# Nanobody mutations against a Bacteroidota acetyltransferase

The target was an acetyltransferase from Bacteroidota.

Target sequence: MLKLDNLIVNLKTKGKRFKMSRIFLFGNCGYSIHKSARINLNNGHIAINRFITKKDPFIGNIEMYHNSEINVQNTFFIHSGCDVMVFNNAKLNLGSGYINRYSKIRCYSSITIGENVAISENFSIWDSDAHAILGKEHLSTQPIIIGNNVWIGTNVTILKGVTIGDGAIIAAGSVVTKNIPAHTLATGIPAKVIKENVEWK

Starting nanobody: EVQLVESGGGLVQPGGSLRLSCAASGYTFSIVVMGWYRQAPGKGREFVAAIDRVGITEYADSVKGRFTISRDNSKNTVYLQMNSLRAEDTAVYYCAALTADWDIKTYWGQGTQVTVSS

Binding was never measured; all structures and outcomes here are computed predictions.

## Step 1: W102→F

Binder W102 (numbered sequentially along the chain), in CDR3, lay against target loop residues I52, T53 and K54. W102→F was predicted to make the nanobody bind better, and the variant became the incumbent. Phenylalanine kept those contacts and added the target's F51, so the smaller ring may have fitted this loop more closely.

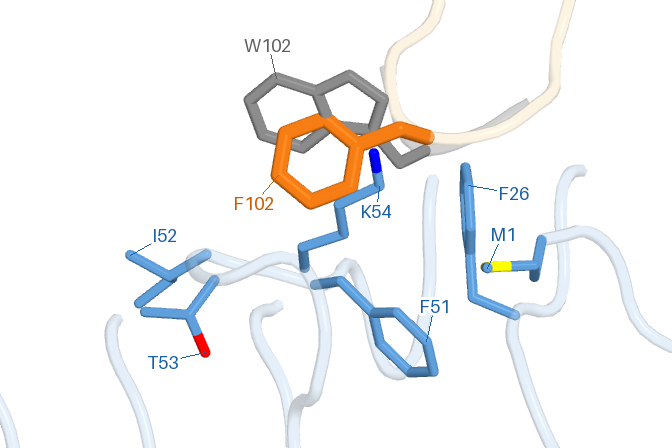
W102→F near target F51, I52, T53 and K54, with the old side chain in gray, the new one in orange and target residues in blue. The close-ups each come from a single predicted structure, whose polar contacts are dashed; the description keeps to bonds found in a majority of the models.

## Step 2: V54→F

Binder V54, in CDR2, rested on L7 of a target helix. The predicted affinity of V54→F came out about even with the incumbent's, and the mutation was not kept. The ring reached target L11 as well as L7, but the extra hydrophobic contact brought no evident benefit.

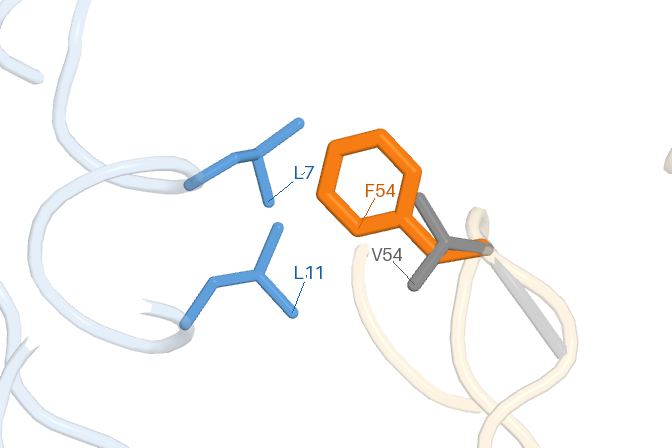
V54→F beside target L7 and L11.

## Step 3: F102→Y

Binder F102 covered the target loop from F51 to K54. Following F102→Y, modelled binding was essentially unaltered, and phenylalanine stayed. Tyrosine left the loop for the target's M1, while binder I104 picked up target H45. The new contacts may have offset the lost ones.

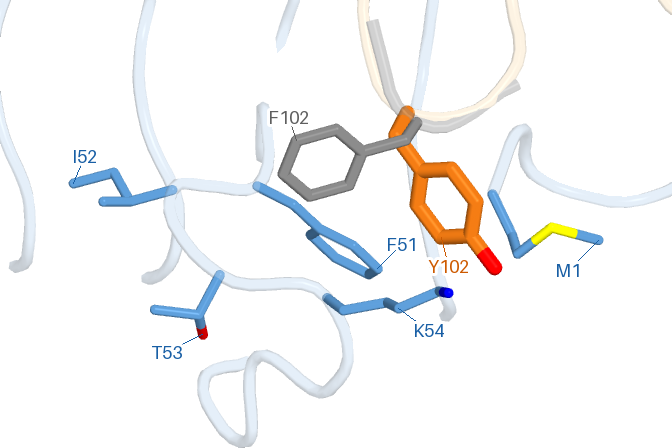
F102→Y with target M1 and F51 through K54.

## Step 4: I104→N

Binder I104, in CDR3, sat against the target's F24 and F26. The verdict on I104→N was far poorer predicted binding, and it was discarded. The variant could not be placed reliably on the target. A polar amide was probably a poor substitute for a branched hydrocarbon against two aromatic rings.

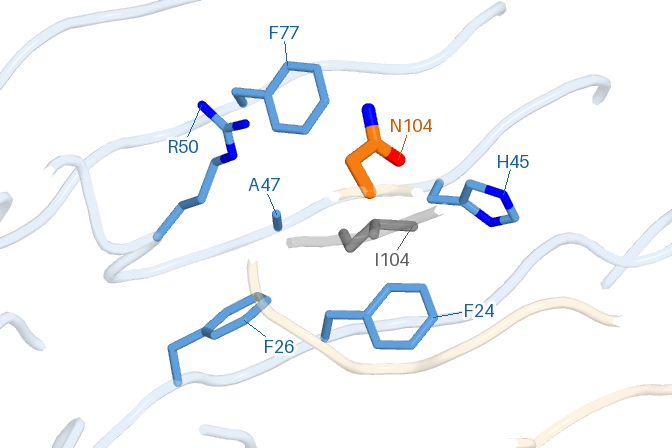
I104→N overlaid on the incumbent's pose, near target F24, F26 and H45.

## Step 5: V33→L

Binder V33, in CDR1, touched target M20 and R22. Introducing V33→L was expected to make binding far weaker, so valine remained. No dependable binding arrangement emerged. Because leucine is also hydrophobic, the likely problem was shape: it is longer and branches farther from the backbone.

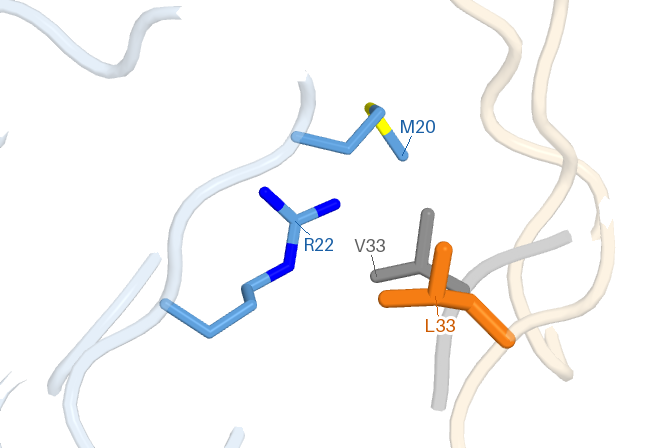
V33→L beside target M20 and R22.

## Step 6: A100→F

Binder A100, in CDR3, contacted target L2 and F24. For A100→F, computed binding showed a gain over the incumbent, and the mutation was carried forward. The ring met target F24 and F26 and no longer touched L2. Binder V32 lost target F24, and binder F102 lost target I52. Fuller coverage of the aromatic pair plausibly outweighed these losses.

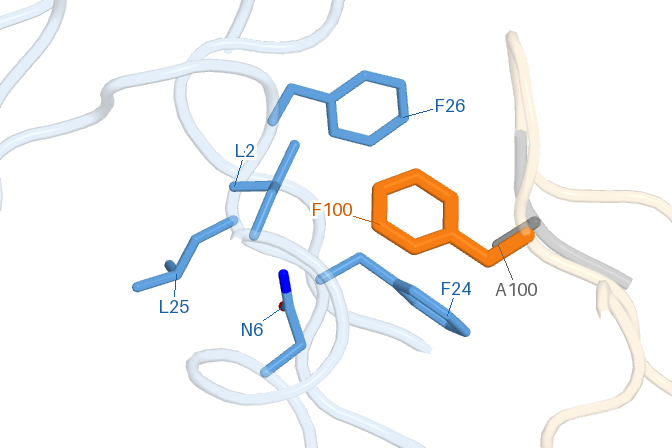
A100→F among target L2, N6, F24 and F26.

## Step 7: S30→P/D52→Y/F102→M

Binder S30 in CDR1 grazed target K3, and D52 in CDR2, initially salt-bridged to target R22, now only brushed it. Binder F102 lay on target F51, T53 and K54. S30→P/D52→Y/F102→M was predicted to make the nanobody bind far worse and was rejected. Its position on the target was uncertain. Proline could have strained CDR1, tyrosine could have crowded R22, or methionine could have poorly replaced the ring; these effects were not separable.

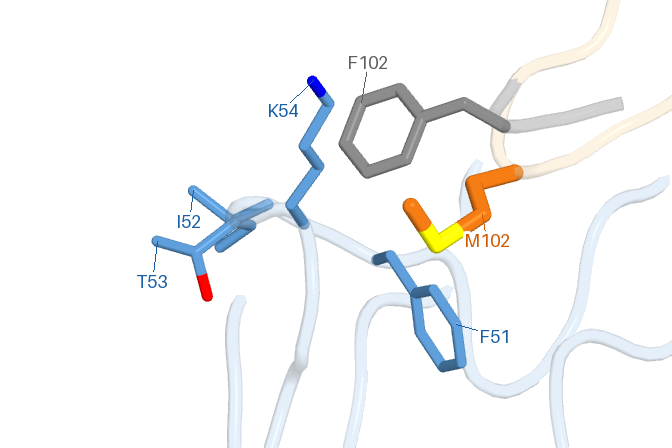
F102→M overlaid on the incumbent's pose, beside target F51 through K54.

## Step 8: V33→F/F100→A/F102→Y

Binder V33 contacted target M20 and R22, F100 the target's F24 and F26, and F102 its F51, T53 and K54. The predicted affinity of V33→F/F100→A/F102→Y came out far behind the incumbent's, and the set was dropped. No credible complex was obtained. The sequence differed from the step 3 variant, which did dock, only by V33→F. That implicated the ring at 33, probably through crowding, beyond the cost of giving up F100.

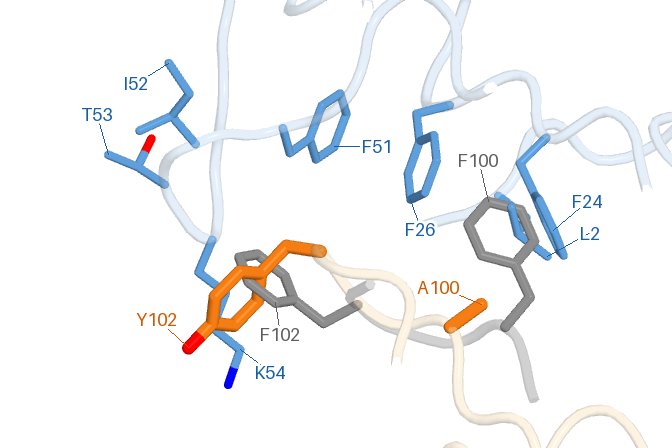
F100→A and F102→Y with target F24, F26 and F51 through K54.

## Step 9: V33→F/T99→V/F100→A

Binder V33 again started on target M20 and R22, and F100 on target F24 and F26; T99, in CDR3, had no lasting target contact. Following V33→F/T99→V/F100→A, modelled binding was sharply reduced, and the incumbent stood. The variant found no reliable pose. It shared the bulky residue at 33 and the missing ring at 100 with step 8, suggesting the same causes, although T99→V was not isolated here.

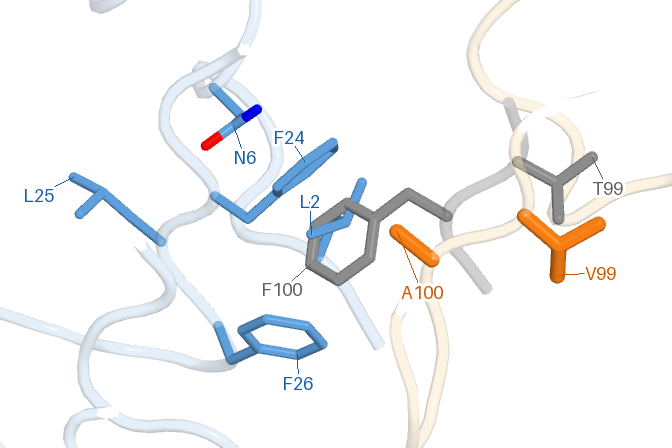
T99→V and F100→A near target L2, N6, F24 and F26.

## Step 10: A50→D/V54→F/K105→D

Binder A50, in CDR2, only skimmed target K19 and M20. V54 by now touched target L7 and L11, and K105, in CDR3, made no persistent contact. The outcome for A50→D/V54→F/K105→D was improved predicted binding, and all three mutations entered the incumbent.

D50 lay against target M20 and hydrogen-bonded to its backbone, while F54 kept both leucines and D105 stayed clear of the target. Binder framework residue Y37 gained a hydrogen bond to the backbone of target K19. Binder F100 gained contact with target M1 and a backbone-to-backbone hydrogen bond with L2. An acid plausibly suited the basic surroundings of K19 and R22, but no single mutation could be credited.

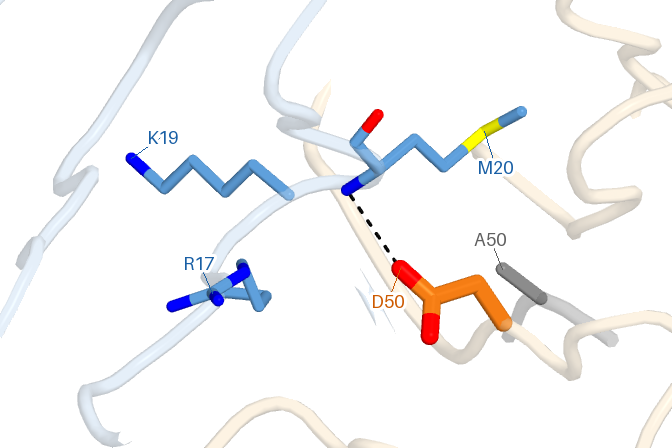
A50→D beside target R17, K19 and M20.

## Step 11: T99→V

Binder T99 had no stable contact with the target. Adding T99→V was expected to make binding no different, and threonine was retained. Valine did not engage the target either, which probably explained why exchanging a hydroxyl for a methyl mattered so little.

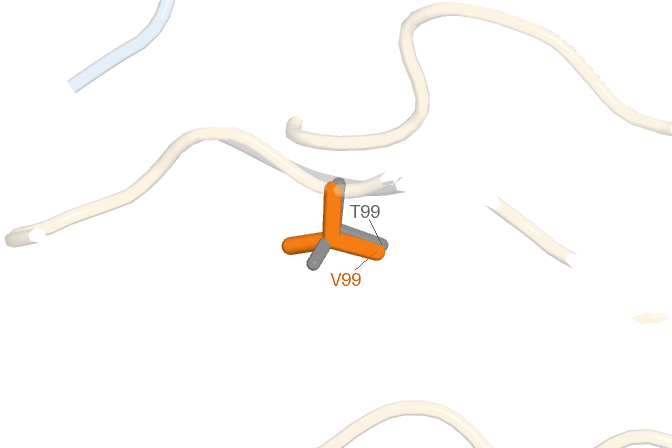
T99→V, with no target residue close enough to be drawn.

## Step 12: V33→N/F100→A/F102→Y

Binder V33 sat on target M20 and R22. F100 touched target M1, L2, N6, F24 and F26 and hydrogen-bonded to L2 through the backbone, whereas F102 now only grazed target M1 and F26. For V33→N/F100→A/F102→Y, computed binding showed a large loss relative to the incumbent, and nothing was kept. No trustworthy pose was found. Asparagine may have matched M20 poorly in both shape and polarity, but the other mutations, especially removal of the well-connected F100 ring, could have contributed.

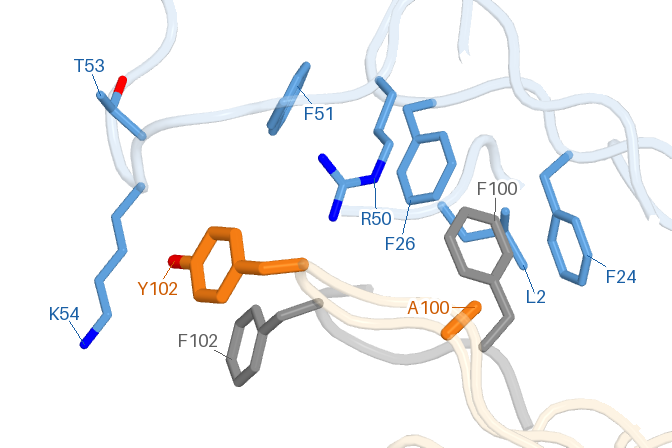
F100→A and F102→Y with target F24, F26, R50, F51, T53 and K54.

## Step 13: V33→H/G35→K/F54→L

In the binder's CDR1, V33 touched target M20 and R22, and G35 lay just within reach of M20. Binder F54 covered target L7 and L11. V33→H/G35→K/F54→L was predicted to make the nanobody bind far worse and was set aside. The variant did not dock convincingly. Histidine and lysine both added bulk near M20, and lysine brought positive charge toward a basic region. Either was a plausible cause, though neither was tested alone.

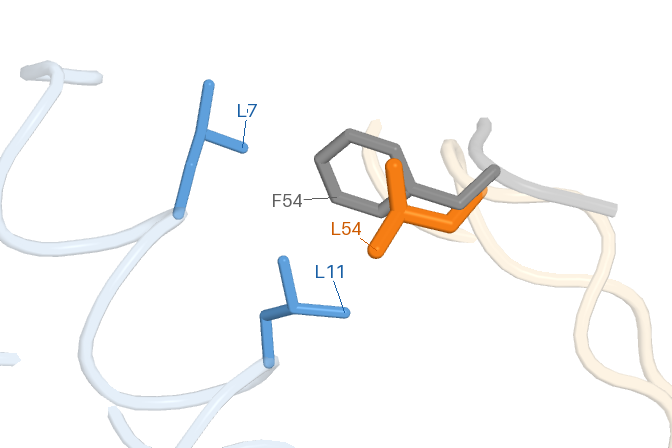
F54→L overlaid on the incumbent's pose, beside target L7 and L11.

## Step 14: R53→P/L98→I

Binder R53, in CDR2, leaned on target L7, and L98, in CDR3, contacted target M20, R22, F24 and H45. The predicted affinity of R53→P/L98→I came out ahead, making this variant the incumbent.

P53 kept L7, while I98 retained only M20 and H45. Binder V32 gained target L7 and F24, and framework F47 gained target M20; binder F100 lost target M1 and L2, including the hydrogen bond. Proline may have stiffened CDR2, or isoleucine may have let neighbors settle closer. These mixed changes in contacts did not clearly explain the gain.

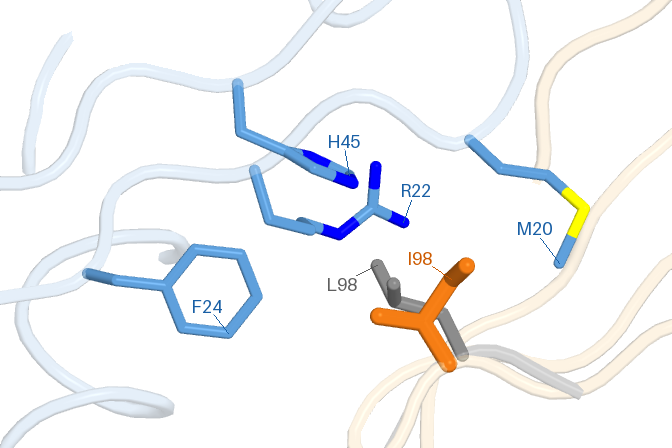
L98→I among target M20, R22, F24 and H45.

## Step 15: I104→S

Binder I104 still rested on target F24 and F26. Following I104→S, modelled binding was greatly reduced, so isoleucine stayed. As with asparagine, no well-defined complex resulted. Both polar replacements probably deprived the aromatic pair of a hydrophobic partner.

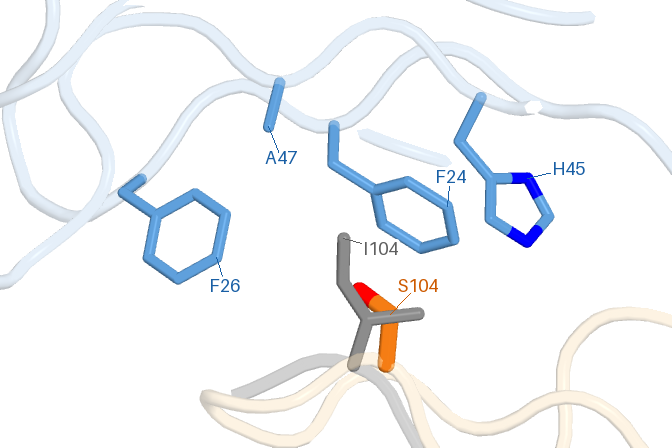
I104→S overlaid on the incumbent's pose, near target F24, F26, H45 and A47.

## Step 16: D52→S

Binder D52 had only marginal contact with target R22. The conclusion on D52→S was that predicted binding was about unaffected, and aspartate was kept. Serine likewise just brushed R22. Binder F29 gained a backbone hydrogen bond to target K3, while binder D101 lost its salt bridge to that lysine. The charge at 52 appeared dispensable, perhaps because binder D50 paired with R22 in the incumbent.

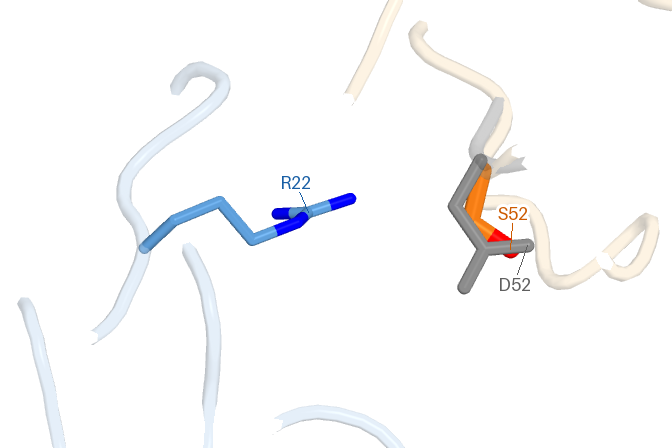
D52→S beside target R22.

## The final design

The best design was the step 14 incumbent, carrying A50→D/R53→P/V54→F/L98→I/A100→F/W102→F/K105→D. It had a confidently modelled interface and was predicted to bind far better than the starting nanobody.

Final sequence: EVQLVESGGGLVQPGGSLRLSCAASGYTFSIVVMGWYRQAPGKGREFVADIDPFGITEYADSVKGRFTISRDNSKNTVYLQMNSLRAEDTAVYYCAAITFDFDIDTYWGQGTQVTVSS

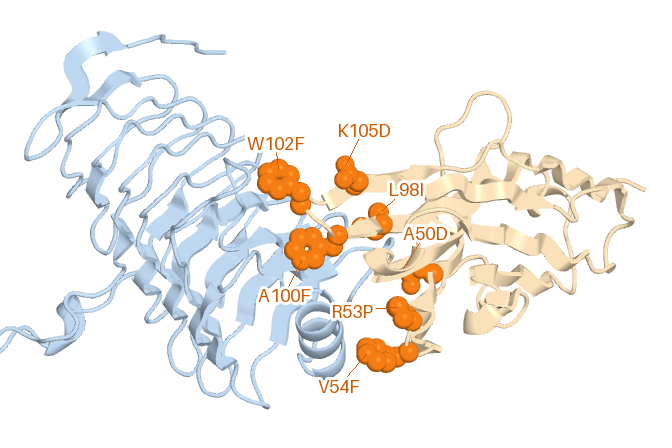
The final complex, with the target in pale blue, the binder in pale orange and side chains that differ from the start as orange spheres.

## What the target wants from a binder

The predictions favored hydrophobic coverage of target F24 and F26, with phenylalanine at binder position 100 and isoleucine at 104. Target M20 was the other focus, surrounded by binder V33, Y37, F47, D50, A96 and I98, and compact valine was preferred at 33. Toward the edges, phenylalanine at binder 102 suited the target's F51–K54 loop better than tryptophan and about as well as tyrosine overall. Binder V32, P53 and F54 supplied nonpolar cover for the target helix bearing L7 and L11, although F54 alone gave no gain.

Acidic binder residues complemented the target's basic ones in the final model: D50 paired with R22, D101 with K3 and D103 with R50. None of these pairs was tested by a single mutation. Binder positions 52 and 99 tolerated serine and valine, respectively.

The predictions argued most strongly against polar residues at binder 104 and larger ones at 33. Every variant that replaced V33 lost its pose, even with leucine as the only mutation.